Fitting an antibody to a charged face of an XRE family regulator

How can a binder cover charged side chains without losing more than it gains by stripping away their water? This site on an XRE family transcriptional regulator from Methanomicrobiales posed that problem, with arginines and a glutamate projecting from helices beside a strand tryptophan and nonpolar loop residues. No binder here was made or tested, and all structures and binding effects were computed.

The target sequence: MPRKNKAIVRRLMKKGFDARMSKHIKLVFMYNGCDTGIRTWVSHGTKEISDRLLSRMAEQLNLSRQQFLDLIDCRLDEAGLVAVYKEMHLL

The starting antibody Fv: VH: EVQLVQSGAEVKKPGASVKVSCKASGYTFTDYLIYWVRQAPGQGLEWIGEIDTDSGETNFNEKFKSRATLTVDTSTSTAYLELSSLRSEDTAVYYCARGLSMKYWGQGTLVTVSS VL: DIQMTQSPSSLSASVGDRVTITCKASQNDIVWMAWFQQKPGKAPKGLIYSIRLLASGVPSRFSGSGSGTDFTLTISSLQPEDFATYYCQQSNDYTITFGQGTKVEIK

A model of the two together, with the target as the first chain:
Amino acid sequence: MPRKNKAIVRRLMKKGFDARMSKHIKLVFMYNGCDTGIRTWVSHGTKEISDRLLSRMAEQLNLSRQQFLDLIDCRLDEAGLVAVYKEMHLL
Amino acid sequence: EVQLVQSGAEVKKPGASVKVSCKASGYTFTDYLIYWVRQAPGQGLEWIGEIDTDSGETNFNEKFKSRATLTVDTSTSTAYLELSSLRSEDTAVYYCARGLSMKYWGQGTLVTVSS
Amino acid sequence: DIQMTQSPSSLSASVGDRVTITCKASQNDIVWMAWFQQKPGKAPKGLIYSIRLLASGVPSRFSGSGSGTDFTLTISSLQPEDFATYYCQQSNDYTITFGQGTKVEIK
Repeated sequence: MPRKNKAIVRRLMKKGFDARMSKHIKLVFMYNGCDTGIRTWVSHGTKEISDRLLSRMAEQLNLSRQQFLDLIDCRLDEAGLVAVYKEMHLL
Repeated sequence: EVQLVQSGAEVKKPGASVKVSCKASGYTFTDYLIYWVRQAPGQGLEWIGEIDTDSGETNFNEKFKSRATLTVDTSTSTAYLELSSLRSEDTAVYYCARGLSMKYWGQGTLVTVSS
Repeated sequence: DIQMTQSPSSLSASVGDRVTITCKASQNDIVWMAWFQQKPGKAPKGLIYSIRLLASGVPSRFSGSGSGTDFTLTISSLQPEDFATYYCQQSNDYTITFGQGTKVEIK
């Protein structure tokens, strides 16, 4: 299934990310009402994001490519993401 | 344990090419990009480019785009940097690193270009 | 085409000093800034990722901060093992740029 930037943004917002509009669309993971500093970004537009840029987003979020794909493809929910980040001592 | 092990030092003449290998272990090779960075003696760090180890998609510093080639061999979990038309100013330690955070680095490969 | 300017280029400090290194970007809206430590003859070591996230195993005396174009690495109480060269690094969709480095020396 193609992955466009708008769909990725929408899915991440359902998983606890706050979207902030600037030169880029900035996405920051919020936990207990606090900015965690865990963040990624995408360019504005409707283009399909390349595999390299998907991997860049995963790396910005401290996730493996597979973990990020699980997140945006709804195999990993917000609670699961929190558990991953607690294991990493980021939360 | 994540490790990146690079090939040994090289001595080249101007105009030659060099190919540096970076063998990854301890993780799923196709899950992270491999980044290439160099450091000339007494100088800072300079990004060369990166490669998507799954798709083969590359991205280069414009300075190197015409002379650098990045490849991967997923069957051996190995990334390669080839730099052609070598000059004396290409004398540097060449590093591979895993992922944008560059938490894991290879040990470095010294490439010396002298006549 | 983002340039990263570190300051100072070098500094001398004593054990226990608070050390601050700055990195200024030529463009604003930076969301990724990493900091690296390098000792002579060794590969760089990651300290800080994504502006303020501490890499695992890095002592809490290291911290990162900043927004817009101005970013800092702070060492709250310098230790003997902290004498090294420090680099900032930014990335966007297309380029990765390092600062020129800041050498921290024993006073």

Numbering ran sequentially along each chain. At the start, heavy Tyr35 hydrogen-bonded to target Arg56 and Glu59, while heavy Glu50 formed salt bridges with target Arg52 and Arg56. The light chain lay against target Trp41 and the loop around Gly37. Each design was built on the running best, initially this Fv.

The change of heavy Tyr32 to Gln and heavy Asn59 to Arg seemed to hurt predicted binding. Gln32 lost the ring's packing against target Ser64. Arg59 still touched target Arg52 but brought positive charge near it and Arg56. Either lost packing or repulsion could have been responsible.

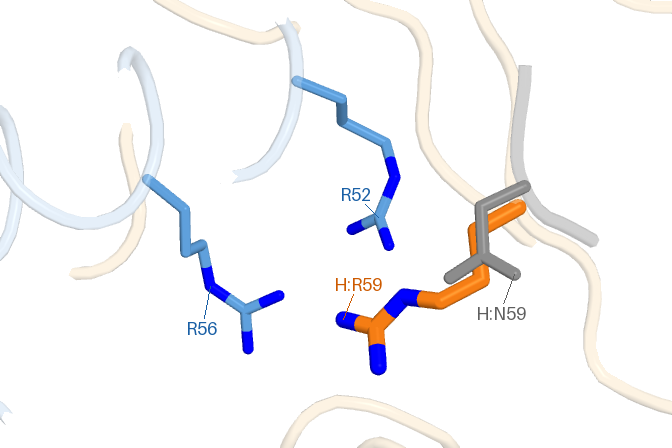
Heavy Asn59 to Arg beside target Arg52 and Arg56, with the old side chain gray, the new one orange and the target blue. Throughout, dashed lines are the polar contacts of just the one model drawn; the text goes by what most predictions agree on, which may be fewer bonds.

The heavy Asp31 to Leu variant was expected to bind far more weakly than the running best. Aspartate had rested against target Ser64 and Arg65, with a backbone-to-backbone hydrogen bond to the latter. Leucine kept no lasting contact, and heavy Tyr32 and Leu33 lost contacts too, suggesting that the swap unseated this stretch of loop.

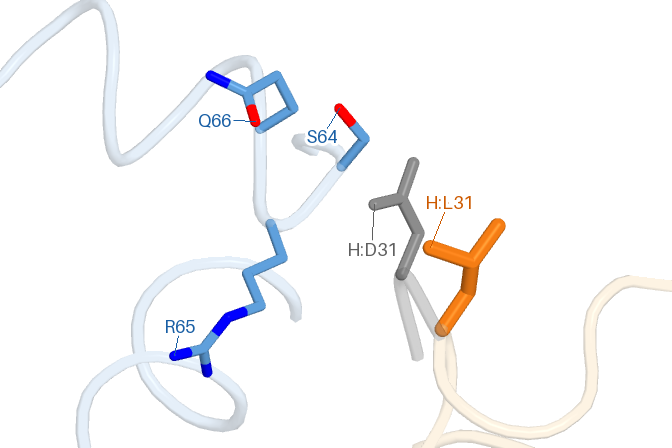
Heavy Asp31 to Leu beside target Ser64, Arg65 and Gln66.

With light Leu53 to Phe and light Asn92 to Gln, predicted binding worsened. Phe53 kept target Gly37 and Ile38 and also reached Leu90. The backbone hydrogen bond of light 92 moved from target Arg56 to Trp41, and heavy Leu33 lost its packing on that arginine. These shifts may have outweighed the added nonpolar contact.

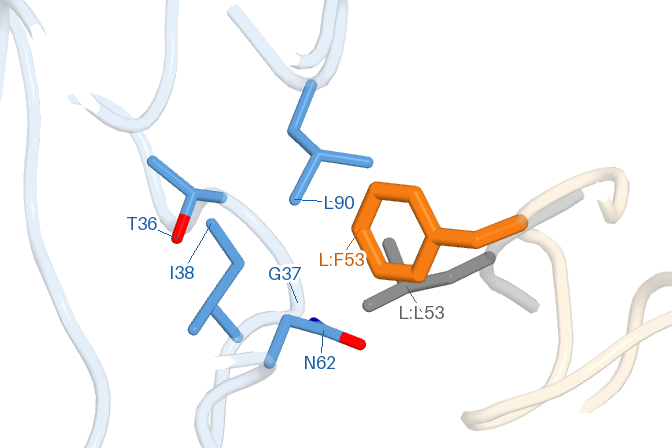
Light Leu53 to Phe beside target Gly37, Ile38 and Leu90.

Changing light Arg52 to Tyr and light Leu53 to Ile appeared to weaken modelled binding. Tyr52 lay against target Gly37, giving up the arginine's salt bridge and hydrogen bond with target Asp35. Ile53 traded target Gly37 and Ile38 for Leu90. Together the swaps probably loosened the hold on this target loop.

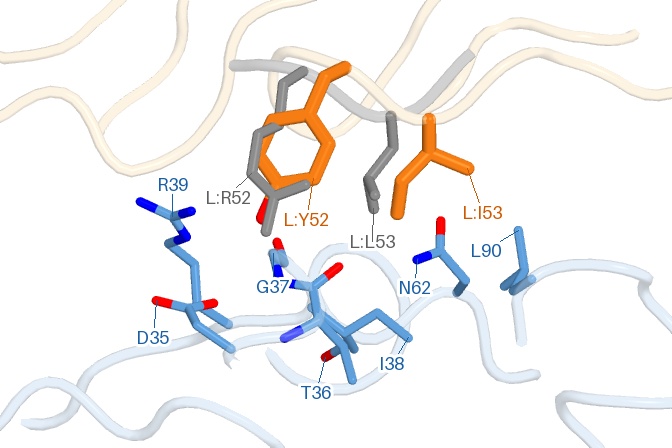
Light Arg52 to Tyr and Leu53 to Ile beside target Asp35, Gly37, Ile38 and Leu90.

The variant with heavy Leu33 to Met and light Val31 to Arg was predicted to bind more strongly, and it became the running best. Met33 preserved leucine's contacts with target Arg52, Ser55, Arg56 and Glu59. Light Arg31 stayed on target Trp41 but left Lys26, and heavy Asp31 gained a hydrogen bond to the backbone of target Gln66. Flexible methionine may have fitted the helix better, but neither swap was tried alone.

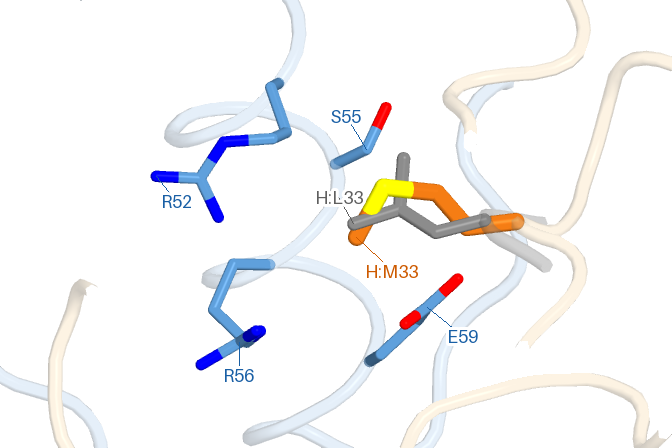
Heavy Leu33 to Met beside target Arg52, Ser55, Arg56 and Glu59.

For light Trp32 to Lys with light Ile96 to Tyr, the computed consequence was much weaker binding. Tryptophan had leaned on target Gln60, while isoleucine had only grazed target Arg56. The variant had no dependable placement on the target, so lost ring packing and crowding by tyrosine remained guesses.

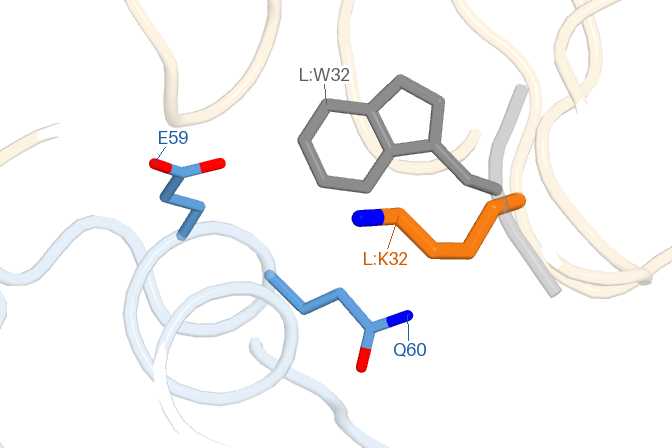
Light Trp32 to Lys, laid onto the earlier design's pose, beside target Glu59 and Gln60.

The change of light Arg52 to Ile and light Asn92 to Leu seemed to hurt in the prediction. Ile52 touched target Gly37 but abandoned Asp35, and Leu92 lost the backbone hydrogen bond to target Arg56. Light Leu53 also came off the target loop. Nonpolar side chains apparently did not repay the lost polar contacts.

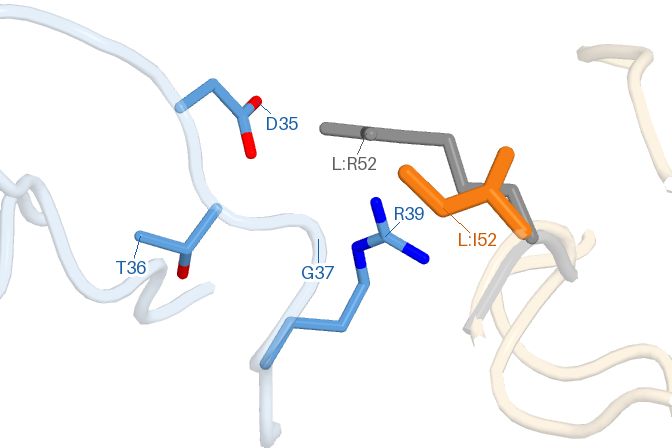
Light Arg52 to Ile beside target Asp35, Gly37 and Arg39.

The design with light Ser91 to Gly and light Tyr94 to Phe was expected to bind on par with the running best, and was not kept. Before and after, light 91 only brushed target Arg56, and light 94 did little more near target Arg52. Presumably neither hydroxyl had contributed much.

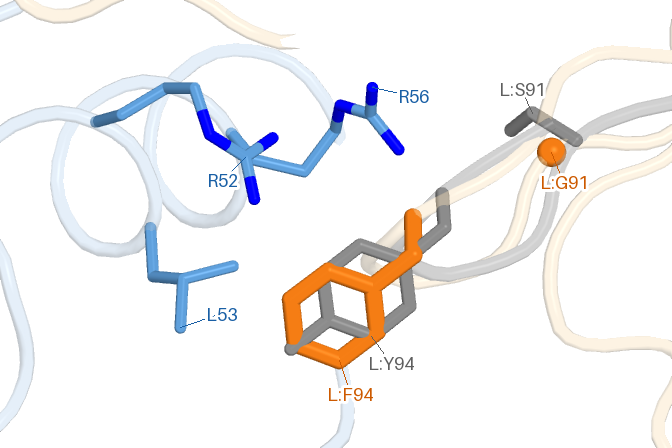
Light Ser91 to Gly and Tyr94 to Phe beside target Arg52, Leu53 and Arg56.

When heavy Leu100 to Lys accompanied light Ser91 to Gly, predicted binding fell sharply. Leucine had covered target Arg56 while its backbone hydrogen-bonded to target Glu59. No reliable bound arrangement emerged for the variant. Since the glycine had been tolerated in the previous design, a lysine beside the target's arginine was the likelier cause.

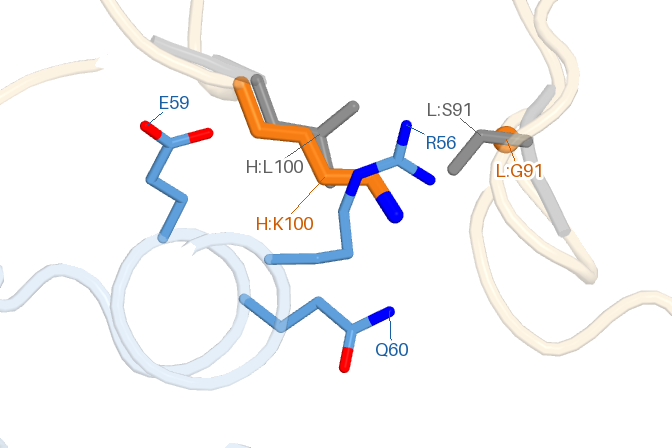
Heavy Leu100 to Lys and light Ser91 to Gly, laid onto the earlier design's pose, beside target Arg56, Glu59 and Gln60.

Changing light Leu53 to Phe and light Asn92 to Asp seemed to help modelled binding, and both swaps were carried forward. Phe53 again added target Leu90 to Gly37 and Ile38, although light Ser50 lost its hydrogen bonds to the target. Unlike the earlier glutamine, Asp92 kept the backbone hydrogen bond to target Arg56, and its charge may have suited that arginine. This could explain the different results with Phe53, though the running best had also changed in between.

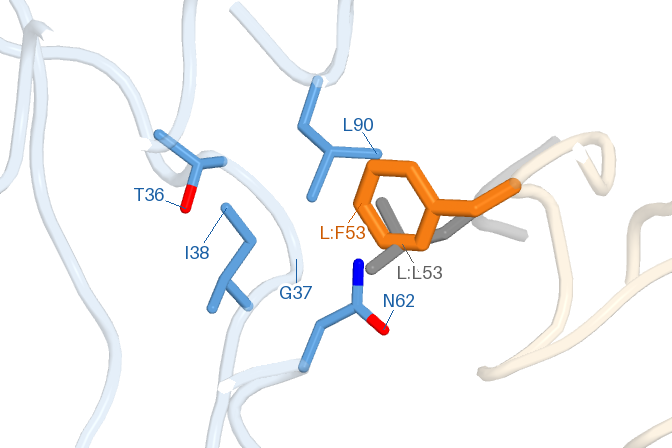
Light Leu53 to Phe with target Thr36, Gly37, Ile38 and Leu90.

The variant with heavy Tyr35 to Phe and light Ile51 to Val was predicted to bind more weakly. Without the hydroxyl, Phe35 could not hydrogen-bond to target Arg56 and Glu59, and nearby packing by heavy Met33 and Leu100 thinned. Light 51 scarcely reached target Arg39 in either form, making the missing hydroxyl the more plausible explanation.

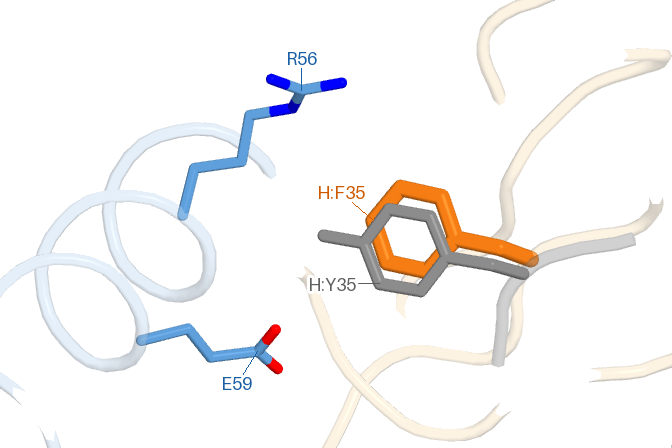
Heavy Tyr35 to Phe beside target Arg56 and Glu59.

With heavy Asn59 to Gln and light Tyr94 to Arg, computed binding held, and the running best stayed as it was. Gln59 lay against target Arg52 just as asparagine had. Arg94 replaced marginal contacts with no persistent ones, perhaps keeping its charge clear of the target's arginines.

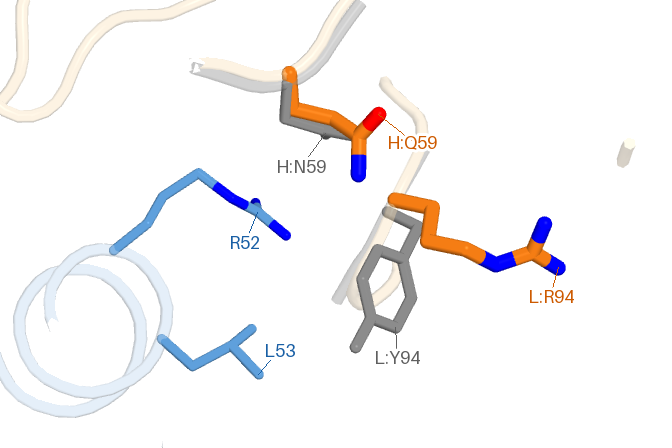
Heavy Asn59 to Gln and light Tyr94 to Arg beside target Arg52 and Leu53.

The heavy Ser101 to Arg change seemed to hurt predicted binding greatly. Serine had made no sustained target contact, and arginine merely skimmed target Asn62. The contacts did not explain so large a loss.

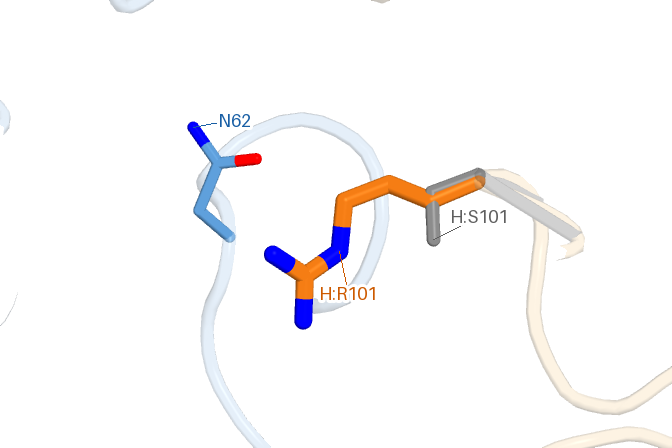
Heavy Ser101 to Arg beside target Asn62.

The heavy Asp54 to Ser variant was expected to bind more strongly, and it replaced the running best. Serine stayed against target Arg65, exchanging a salt bridge for a hydrogen bond. Heavy Asp52 no longer sat close to the like charge of target Asp51, and heavy Leu100 gained packing on target Gln60. Removing an acid from this acidic loop may have relieved enough repulsion to outweigh the salt bridge.

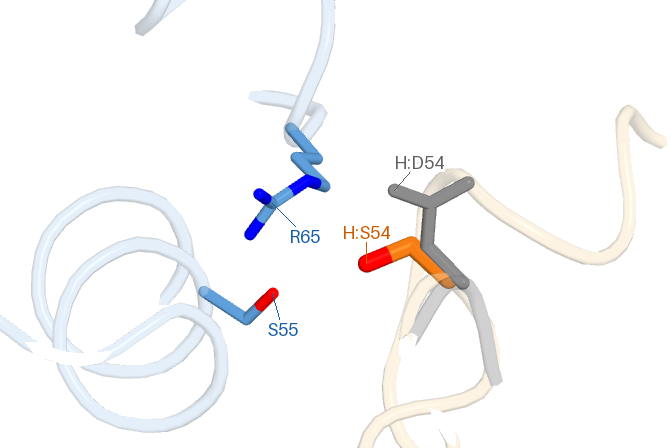
Heavy Asp54 to Ser beside target Ser55 and Arg65.

For heavy Asp52 to Tyr with light Phe53 to Trp, modelled binding worsened severely. Tyr52 spread across target Asp51, Arg52, Ser55 and Arg65 and hydrogen-bonded to the last, but the bonds from heavy 52 to target Ser55 and from heavy Ser54 to target Arg65 vanished. Trp53 retained only target Leu90. Both rings may have been too bulky for their places.

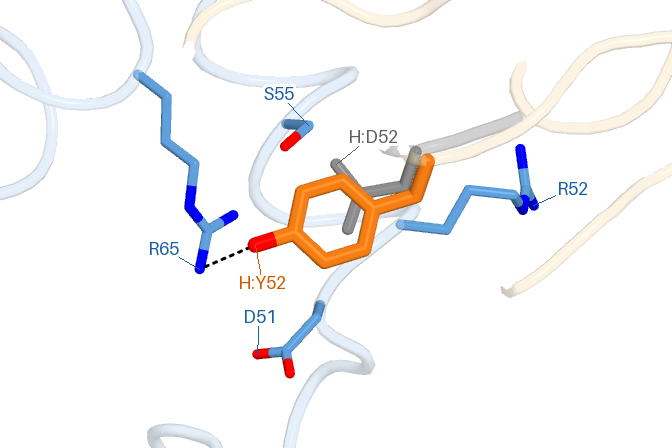
Heavy Asp52 to Tyr beside target Asp51, Arg52, Ser55 and Arg65.

Changing heavy Tyr35 to Asn and heavy Glu50 to Asp appeared to cost a great deal of predicted binding. Asn35 lost the hydrogen bonds to target Arg56 and Glu59, and Asp50 kept the salt bridge with target Arg52 but not Arg56. Both side chains were still polar, but probably too short.

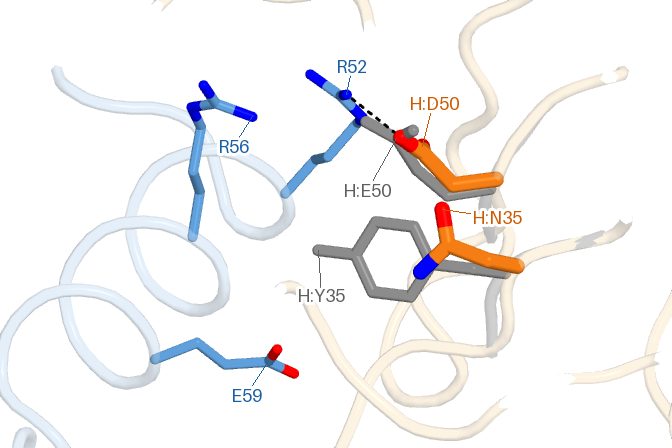
Heavy Tyr35 to Asn and Glu50 to Asp beside target Arg52, Arg56 and Glu59.

The best design overall carried heavy Leu33 to Met and Asp54 to Ser, with light Val31 to Arg, Leu53 to Phe and Asn92 to Asp. It was predicted to bind far better than the start.

Its sequence: VH: EVQLVQSGAEVKKPGASVKVSCKASGYTFTDYMIYWVRQAPGQGLEWIGEIDTSSGETNFNEKFKSRATLTVDTSTSTAYLELSSLRSEDTAVYYCARGLSMKYWGQGTLVTVSS VL: DIQMTQSPSSLSASVGDRVTITCKASQNDIRWMAWFQQKPGKAPKGLIYSIRFLASGVPSRFSGSGSGTDFTLTISSLQPEDFATYYCQQSDDYTITFGQGTKVEIK

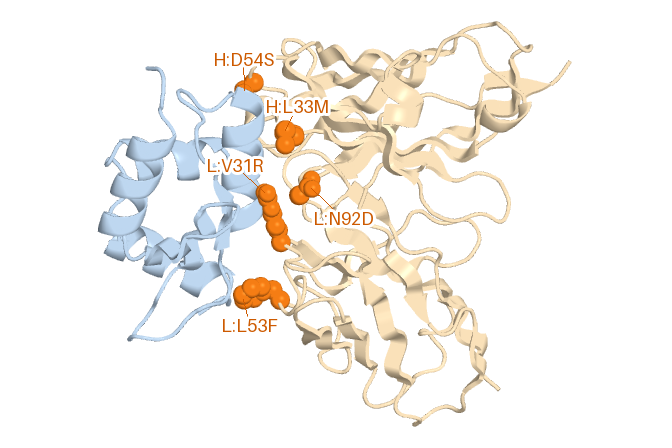
The final complex, with the target pale blue, the binder pale orange and side chains that differ from the start as orange spheres.

The predictions favored a binder centered on target Arg52, Arg56 and Glu59. These suited polar partners with enough reach, a tyrosine at heavy 35 and a glutamate at heavy 50, and nonpolar cover from heavy Met33 and Leu100. Light Asp92 added a backbone hydrogen bond and a complementary charge. Around that center, the favored residues were heavy Asp31 and a small, neutral heavy Ser54 at target Arg65, light Trp32 at target Gln60, and light Arg52 and Phe53 along the target loop around Gly37.

Many of these preferences rested on paired swaps and so remained inferences. The predictions argued against positive charge at heavy 59, 100 or 101, shortened polar side chains at the center, nonpolar replacements for hydrogen-bonding residues, and oversized rings at heavy 52 or light 53.